A helical minibinder for immunity protein 48

The surface that this binder covered on immunity protein 48, from Bacillota, was almost entirely helical. Histidines and isoleucines lined one end, an asparagine and a glutamine lay near the middle, and a tyrosine bordered a patch of aliphatic and charged side chains at the other end. The 63-residue binder lay across it using its first and third helices. All structures and binding outcomes here were computed, not measured.

Target sequence: MKENTVNEAIEMVDKFLSLVTIDLDDDLDKQLVAAYIFGMLNGKAHEELIQPTDVQALMIRIGIDKLSYPTETAYQMTQFMIDATDREFHPTVNDIIHRGIEAYYLFVEKNYDKLVGDFKYIIETIKQE

Starting binder: MSRDFWDEILAENRRAFREALEEFAERKAEELGISVDAFENLDELGIEFGEEIAEAFLERLEE

Predicted starting complex, target first:
């Protein structure tokens, strides 16, 4: 995959992470943000014709570099996200992945207020008691 | 675009992931002198070879 395409995907994720608040010591926060990011990467890949296996590689890289996953765990997390693209495997994570796809388009439009609002709503809804 | 459209795109992505894992399994099984089925039984859930699988995917970003 082209170095410029890799850098653009990582820059998108960096920008997104700079806009939201997550606790990297909280496994739930990590799972939710990972699912949302995976959705964003799939939206980008569709629009820019990035191969699925390159998306999977990007997700592993991001898990290691941005979400503090050990290498083996980043692979296991990516496998989990791919499995969750089947709605029957994990309906909640599936919904978050789909919201992340929509978030890619909000990101491209630079509609950061809606993007942040959408992610915040997801986190608050899932963590609500 | 509809939820059904994205479900279909993501299903193609799942198939691509499985194909990449099968290619890895074939290479690794040959190195070990065992069948692909035997390898897949040893590496269920990526416990034994998860780091090697991750590194194989990461090499794609360097190409």
């Amino acid at each position: 995959m082209k170095e410029n395409t890799v850098n653009e995907a990582i820059e998108m994720v960096d920008k997104f992470l700079s806009l939201v608040t997550i606790d990297l010591d909280d496994d739930l926060d990590k799972q939710l943000v990972a699912a949302y990011i995976f959705g964003m990467l799939n939206g980008k890949a569709h629009e820019e014709l990035i191969q699925p296996t390159d998306v999977q590689a990007l997700m592993i890289r991001i898990g290691i570099d941005k979400l503090s996953y050990p290498t083996e765990t980043a692979y296991q997390m990516t496998q989990f996200m791919i499995d969750a693209t089947d709605r029957e495997f994990h309906p909640t994570v599936n919904d978050i992945i789909h919201r992340g796809i929509e978030a890619y388009y909000l990101f491209v439009e630079k509609n950061y207020d809606k993007l942040v609002g959408d992610f915040k709503y997801i986190i608050e809804t899932i963590k609500q008691e | 675009m509809s939820r059904d459209f994205w479900d279909e795109i993501l299903a193609e992505n799942r198939r691509a992931f499985r194909e990449a894992l099968e290619e890895f399994a074939e290479r690794k099984a040959e190195e070990l002198g065992i069948s692909v089925d035997a390898f897949e039984n040893l590496d269920e859930l990526g416990i034994e070879f998860g780091e090697e699988i991750a590194e194989a995917f990461l090499e794609r970003l360097e190409e």

Each variant was built on the best design so far, the incumbent, and compared with it.

The first variant, W6F, changed a first-helix tryptophan that rested against the target's H46, I101 and Y105. Predicted binding was weaker. The phenylalanine met target H98, I101, E102 and Y105 but left H46, and binder D7 lost its salt bridge to target R87. The smaller ring may have resettled this end of the helix at the expense of those contacts.

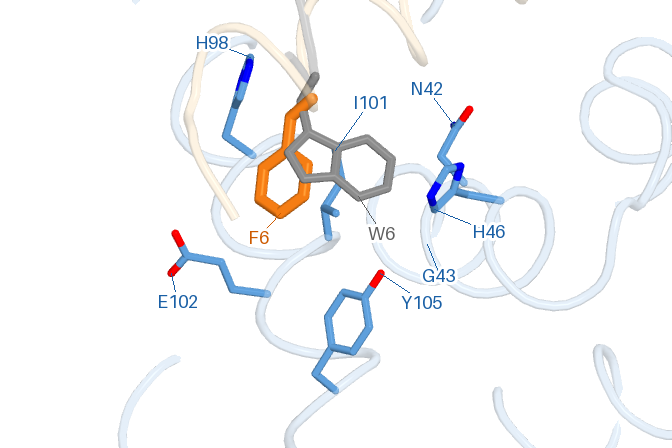
W6F near target H46, H98, I101 and Y105, with the old side chain gray, the new one orange and target residues blue. In every panel, a dashed line is a polar contact in that particular model; the discussion ignores those that don't recur across predictions.

L58W enlarged a third-helix leucine that lay against target I60 and R61. This was computed to be unfavorable. The tryptophan found no stable partner and the binder shifted, separating its F17 from target Y75 and its F57 from target Q56. The indole probably did not fit the leucine's space.

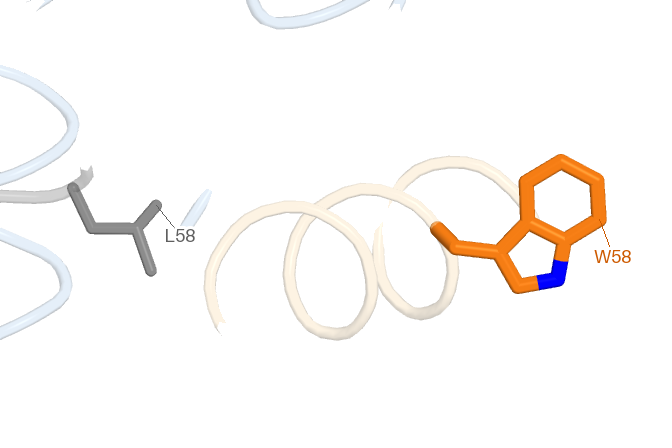
L58W, with the old binder laid onto the new pose.

L21F replaced a first-helix leucine in contact with target Y75. The variant was predicted to bind more weakly. The new ring only grazed the tyrosine, and binder F57 lost contact with target A57. Two aromatic rings need suitable geometry to pack, which this position apparently did not offer.

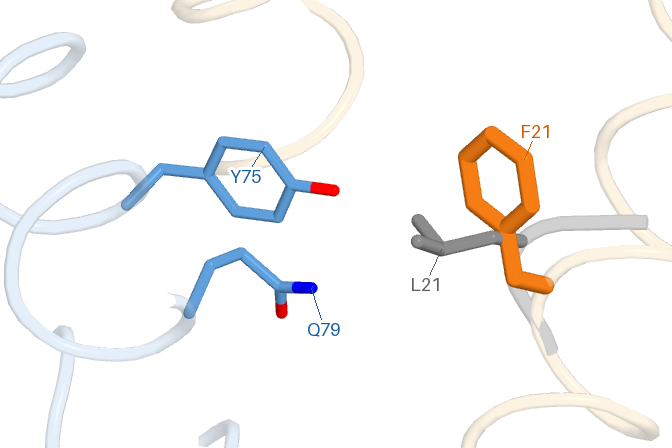
L21F beside target Y75 and Q79.

F17L removed a first-helix ring seated among target Q56, Y75, Q79 and I82. Predicted binding was essentially unchanged, and the starting design remained the incumbent. Leucine kept Q56 and I82 while exchanging the other two partners for target P52 and T53, perhaps an even trade.

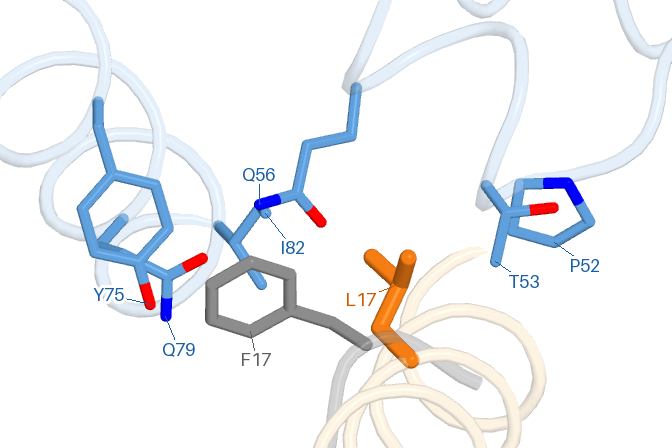
F17L among target P52, T53, Q56, Y75, Q79 and I82.

W6V+F57W shrank the tryptophan beside target H46, I101 and Y105 and enlarged a third-helix phenylalanine that touched target Q56, A57 and I60. The pair was computed to be unfavorable. Binder W57 added target T53 and Y75, whereas V6 reached only H98 and I101, and the salt bridge from binder D7 disappeared. Losing the large ring at position 6 may have outweighed the gains, but neither mutation was tested alone.

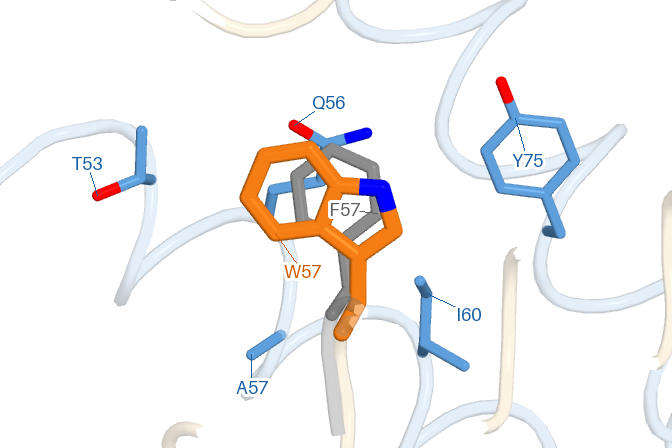
F57W with target T53, Q56, A57, I60 and Y75.

A54M lengthened a third-helix alanine that scarcely reached target I60, T71 and Y75. Predicted binding weakened. Methionine did contact I60 and T71, but binder F17 and L21 both parted from Y75. Filling one gap seems to have disturbed the packing around it.

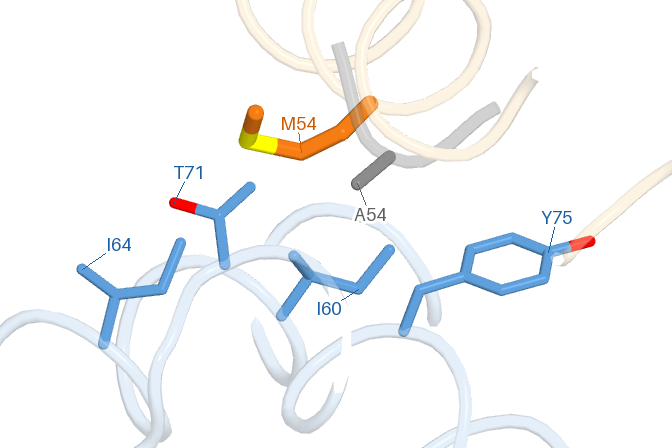
A54M near target I60, I64, T71 and Y75.

L10F altered a first-helix leucine lying against target N42 and T85. This variant was predicted to bind more tightly and became the incumbent. Phenylalanine kept both partners and extended to target I97, H98 and I101. Covering this largely nonpolar patch probably more than repaid the loss of hydrogen bonds from binder D7 and N13.

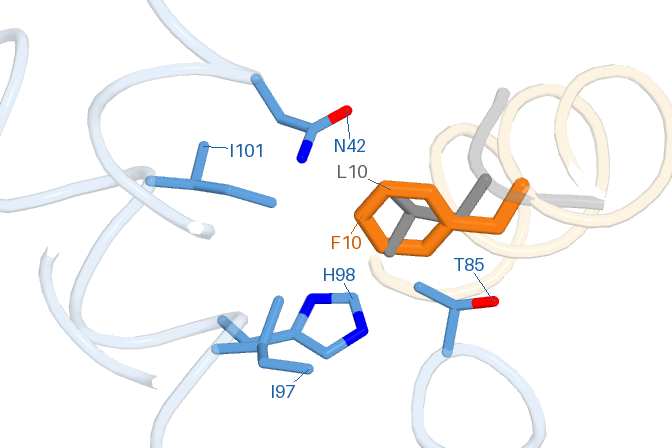
L10F among target N42, T85, I97, H98 and I101.

R60S shortened a third-helix arginine that formed a salt bridge with target D54, a hydrogen bond with T53 and a backbone hydrogen bond with M1. Against the L10F incumbent, it was computed to be unfavorable. Serine made only marginal contact, and binder L61 came away from target R61. The short, neutral side chain presumably could not replace arginine's reach and charge.

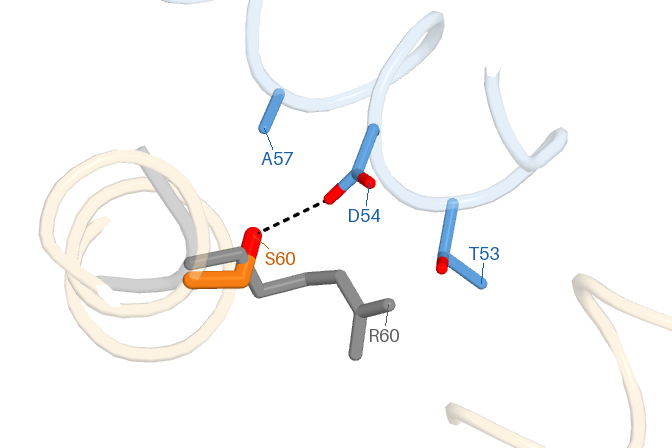
R60S near target T53, D54 and A57.

W6F was then tried with F10 in place, where the tryptophan touched target N42, H46, H98 and I101. Predicted binding stayed about level, and W6 was retained. This time the phenylalanine held on to H46 as well as I101. With binder F10 also covering H98 and I101, the larger ring may have mattered less. The cost of a mutation can depend on its neighbors.

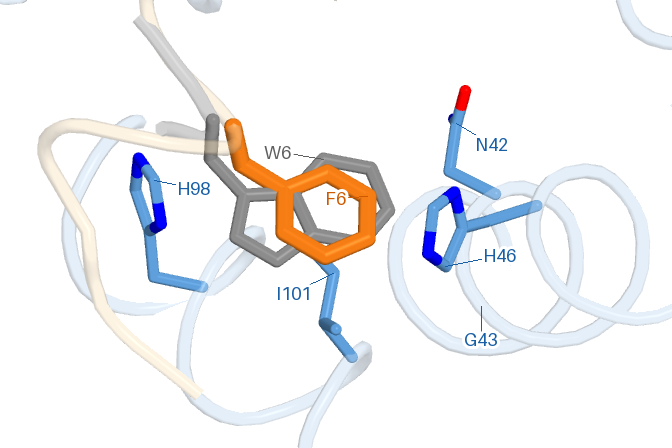
W6F with target N42, G43, H46, H98 and I101.

I53M exchanged a third-helix isoleucine that leaned on target Y75. The variant was predicted to bind more weakly. Methionine still touched Y75, but binder L21 no longer did, and binder R14 lost target I82. The stiffer, branched isoleucine may have supported the surrounding packing better.

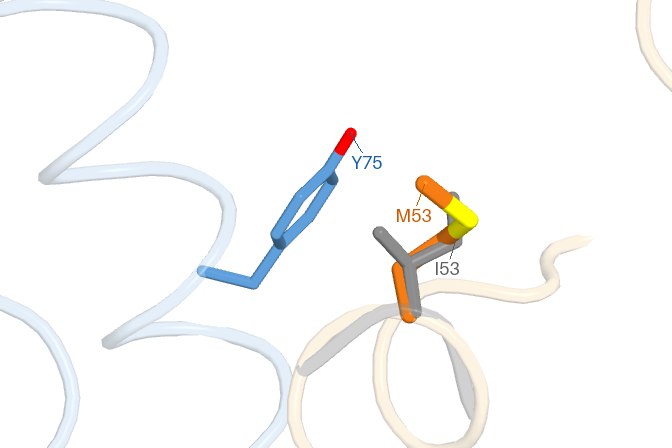
I53M beside target Y75.

F57Y+L58D changed two third-helix neighbors: the phenylalanine, by now against target T53, Q56, A57, I60 and Y75, and the leucine against target I60 and R61. Predicted binding was weaker. The tyrosine hydrogen-bonded to Q56 and the aspartate formed a salt bridge with R61, but packing was lost at both positions and at binder L21, R60 and L61. Polar groups pay to shed water, so the new bonds may not have compensated. The separate effects of the two mutations remained unknown.

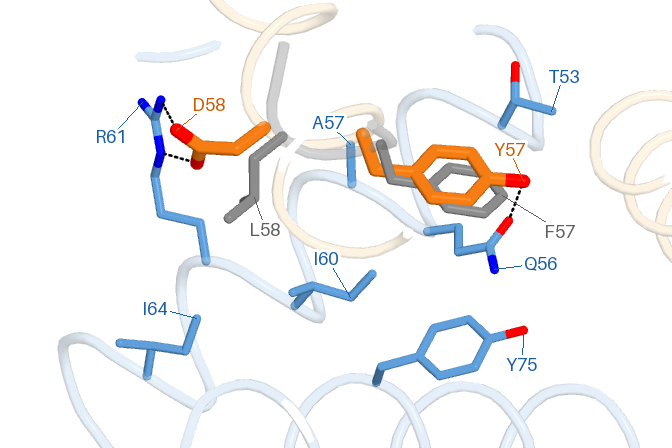
F57Y+L58D near target Q56, A57, I60, R61 and Y75.

N13Q added one methylene to a first-helix asparagine that, in the incumbent, touched only target P52. The mutation was computed to be favorable and was carried forward with L10F. Glutamine hydrogen-bonded to target N42 and Q56 and nestled against F38, P52 and I82. The extra length probably let its amide bridge the two polar residues.

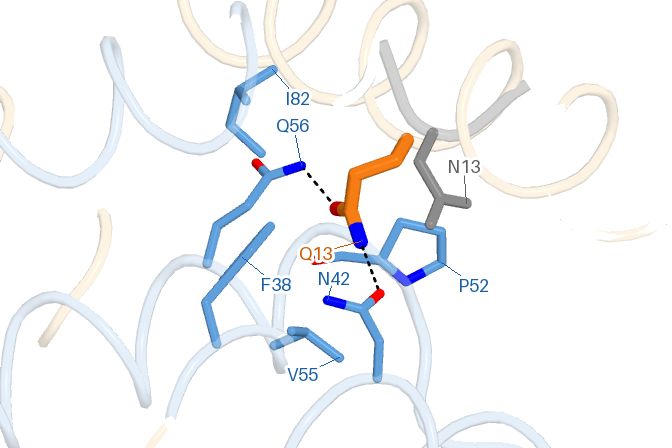
N13Q among target F38, N42, P52, Q56 and I82.

F10Y+F17H made two first-helix rings more polar, one facing target N42, T85, I97, H98 and I101, the other target Q56, Y75, Q79 and I82. The pair was computed to be roughly neutral and was not kept. Binder Y10 hydrogen-bonded to H98 and binder H17 to Y75, while Y10 lost N42 and binder Q13 lost some packing. Gains and losses may have canceled.

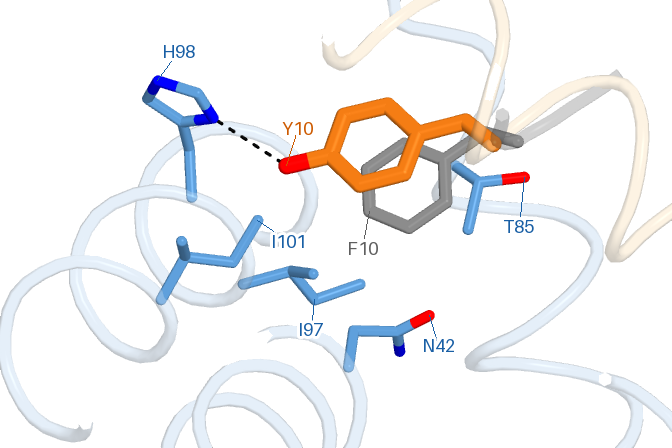
F10Y with target N42, T85, I97, H98 and I101.

F10Y+F17V replaced the same two phenylalanines, this time putting a small branched residue opposite target Q56, Y75, Q79 and I82. Predicted binding was far weaker. Valine reached only Q56 and I82, the tyrosine bonded to target H98 but lost N42 and I97, and binder Q13 lost its hydrogen bonds to Q56. Since the previous variant also carried F10Y, the difference pointed to valine. Leucine had been tolerated here in the starting design, so valine's shortness or poor fit to a helix was a likelier cause than the missing ring.

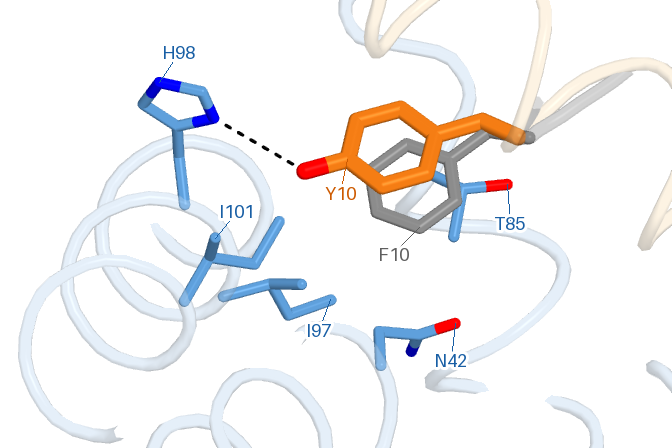
F10Y, from the variant with F17V, near target N42, T85, I97, H98 and I101.

I9W+G50Y put aromatic residues at two lightly engaged sites, a first-helix isoleucine that brushed target H46 and a third-helix glycine just within reach of target E72 and Y75. Predicted binding was stronger, and both mutations joined the incumbent. The tryptophan hydrogen-bonded to target N42 and lay against A45 and H46, while the tyrosine covered E72, Y75 and Q76. Binder R60 lost its salt bridge, but the added surface probably outweighed that, and replacing glycine may have steadied the helix.

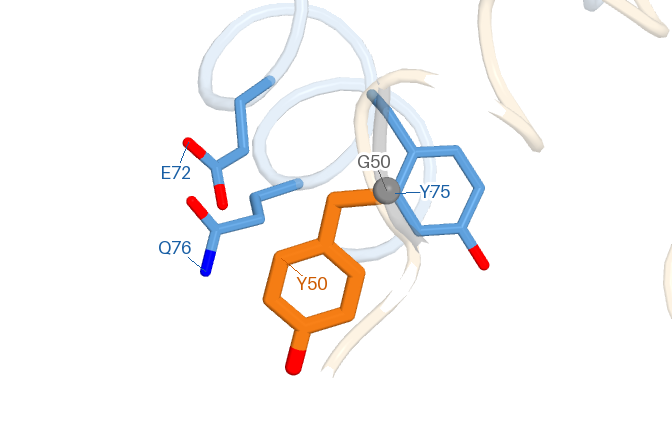
G50Y against target E72, Y75 and Q76.

W9N swapped that new tryptophan, with its contacts to target N42, A45 and H46, for a small amide. This was computed to be unfavorable. Asparagine hardly reached N42, suggesting that hydrogen-bonding ability was of little use without the indole's size. The comparison supported a role for W9 but left the contribution of Y50 unresolved.

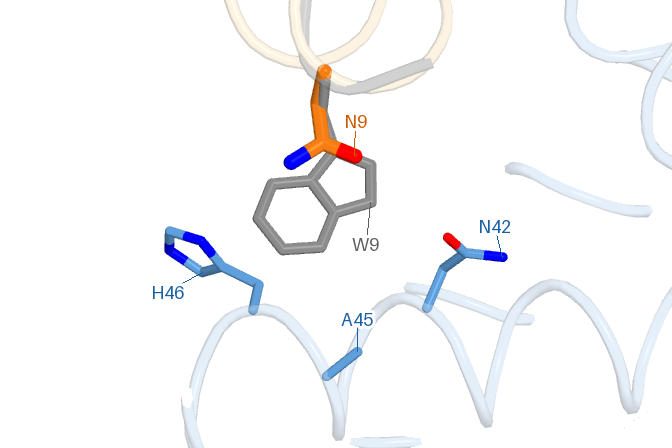
W9N near target N42, A45 and H46.

The best design overall was I9W+L10F+N13Q+G50Y. Its interface was modeled with confidence, and its predicted binding was far stronger than that of the starting binder.

Final binder: MSRDFWDEWFAEQRRAFREALEEFAERKAEELGISVDAFENLDELGIEFYEEIAEAFLERLEE

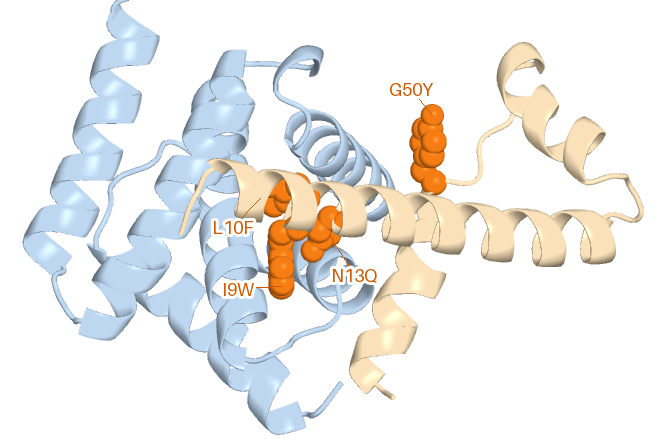
The final complex, with the target pale blue, the binder pale orange and the side chains of I9W+L10F+N13Q+G50Y as orange spheres.

On the binder's first helix, the predictions favored a cluster of aromatic residues: W6 over target H46, H98 and I101, W9 beside target N42, A45 and H46, and F10 reaching the target patch around I97. Once F10 was present, phenylalanine served about as well at position 6. Position 13 favored glutamine, long enough to link target N42 and Q56. Position 17 accepted phenylalanine, leucine or, alongside F10Y, histidine. Around target Y75, the preferred binder residues were L21, I53 and a small A54, with Y50 adopted together with W9. Farther along the third helix, the predictions favored nonpolar F57 and L58 over target I60, and a long R60 near target T53.

They disfavored added bulk at binder positions 21, 54 and 58, methionine at 53, short side chains at 9 and 60, valine at 17 alongside F10Y, and trading the packing at 57 and 58 for polar bonds. Larger side chains tended to suit this target where they reached uncovered surface while leaving most of their neighbors' packing in place.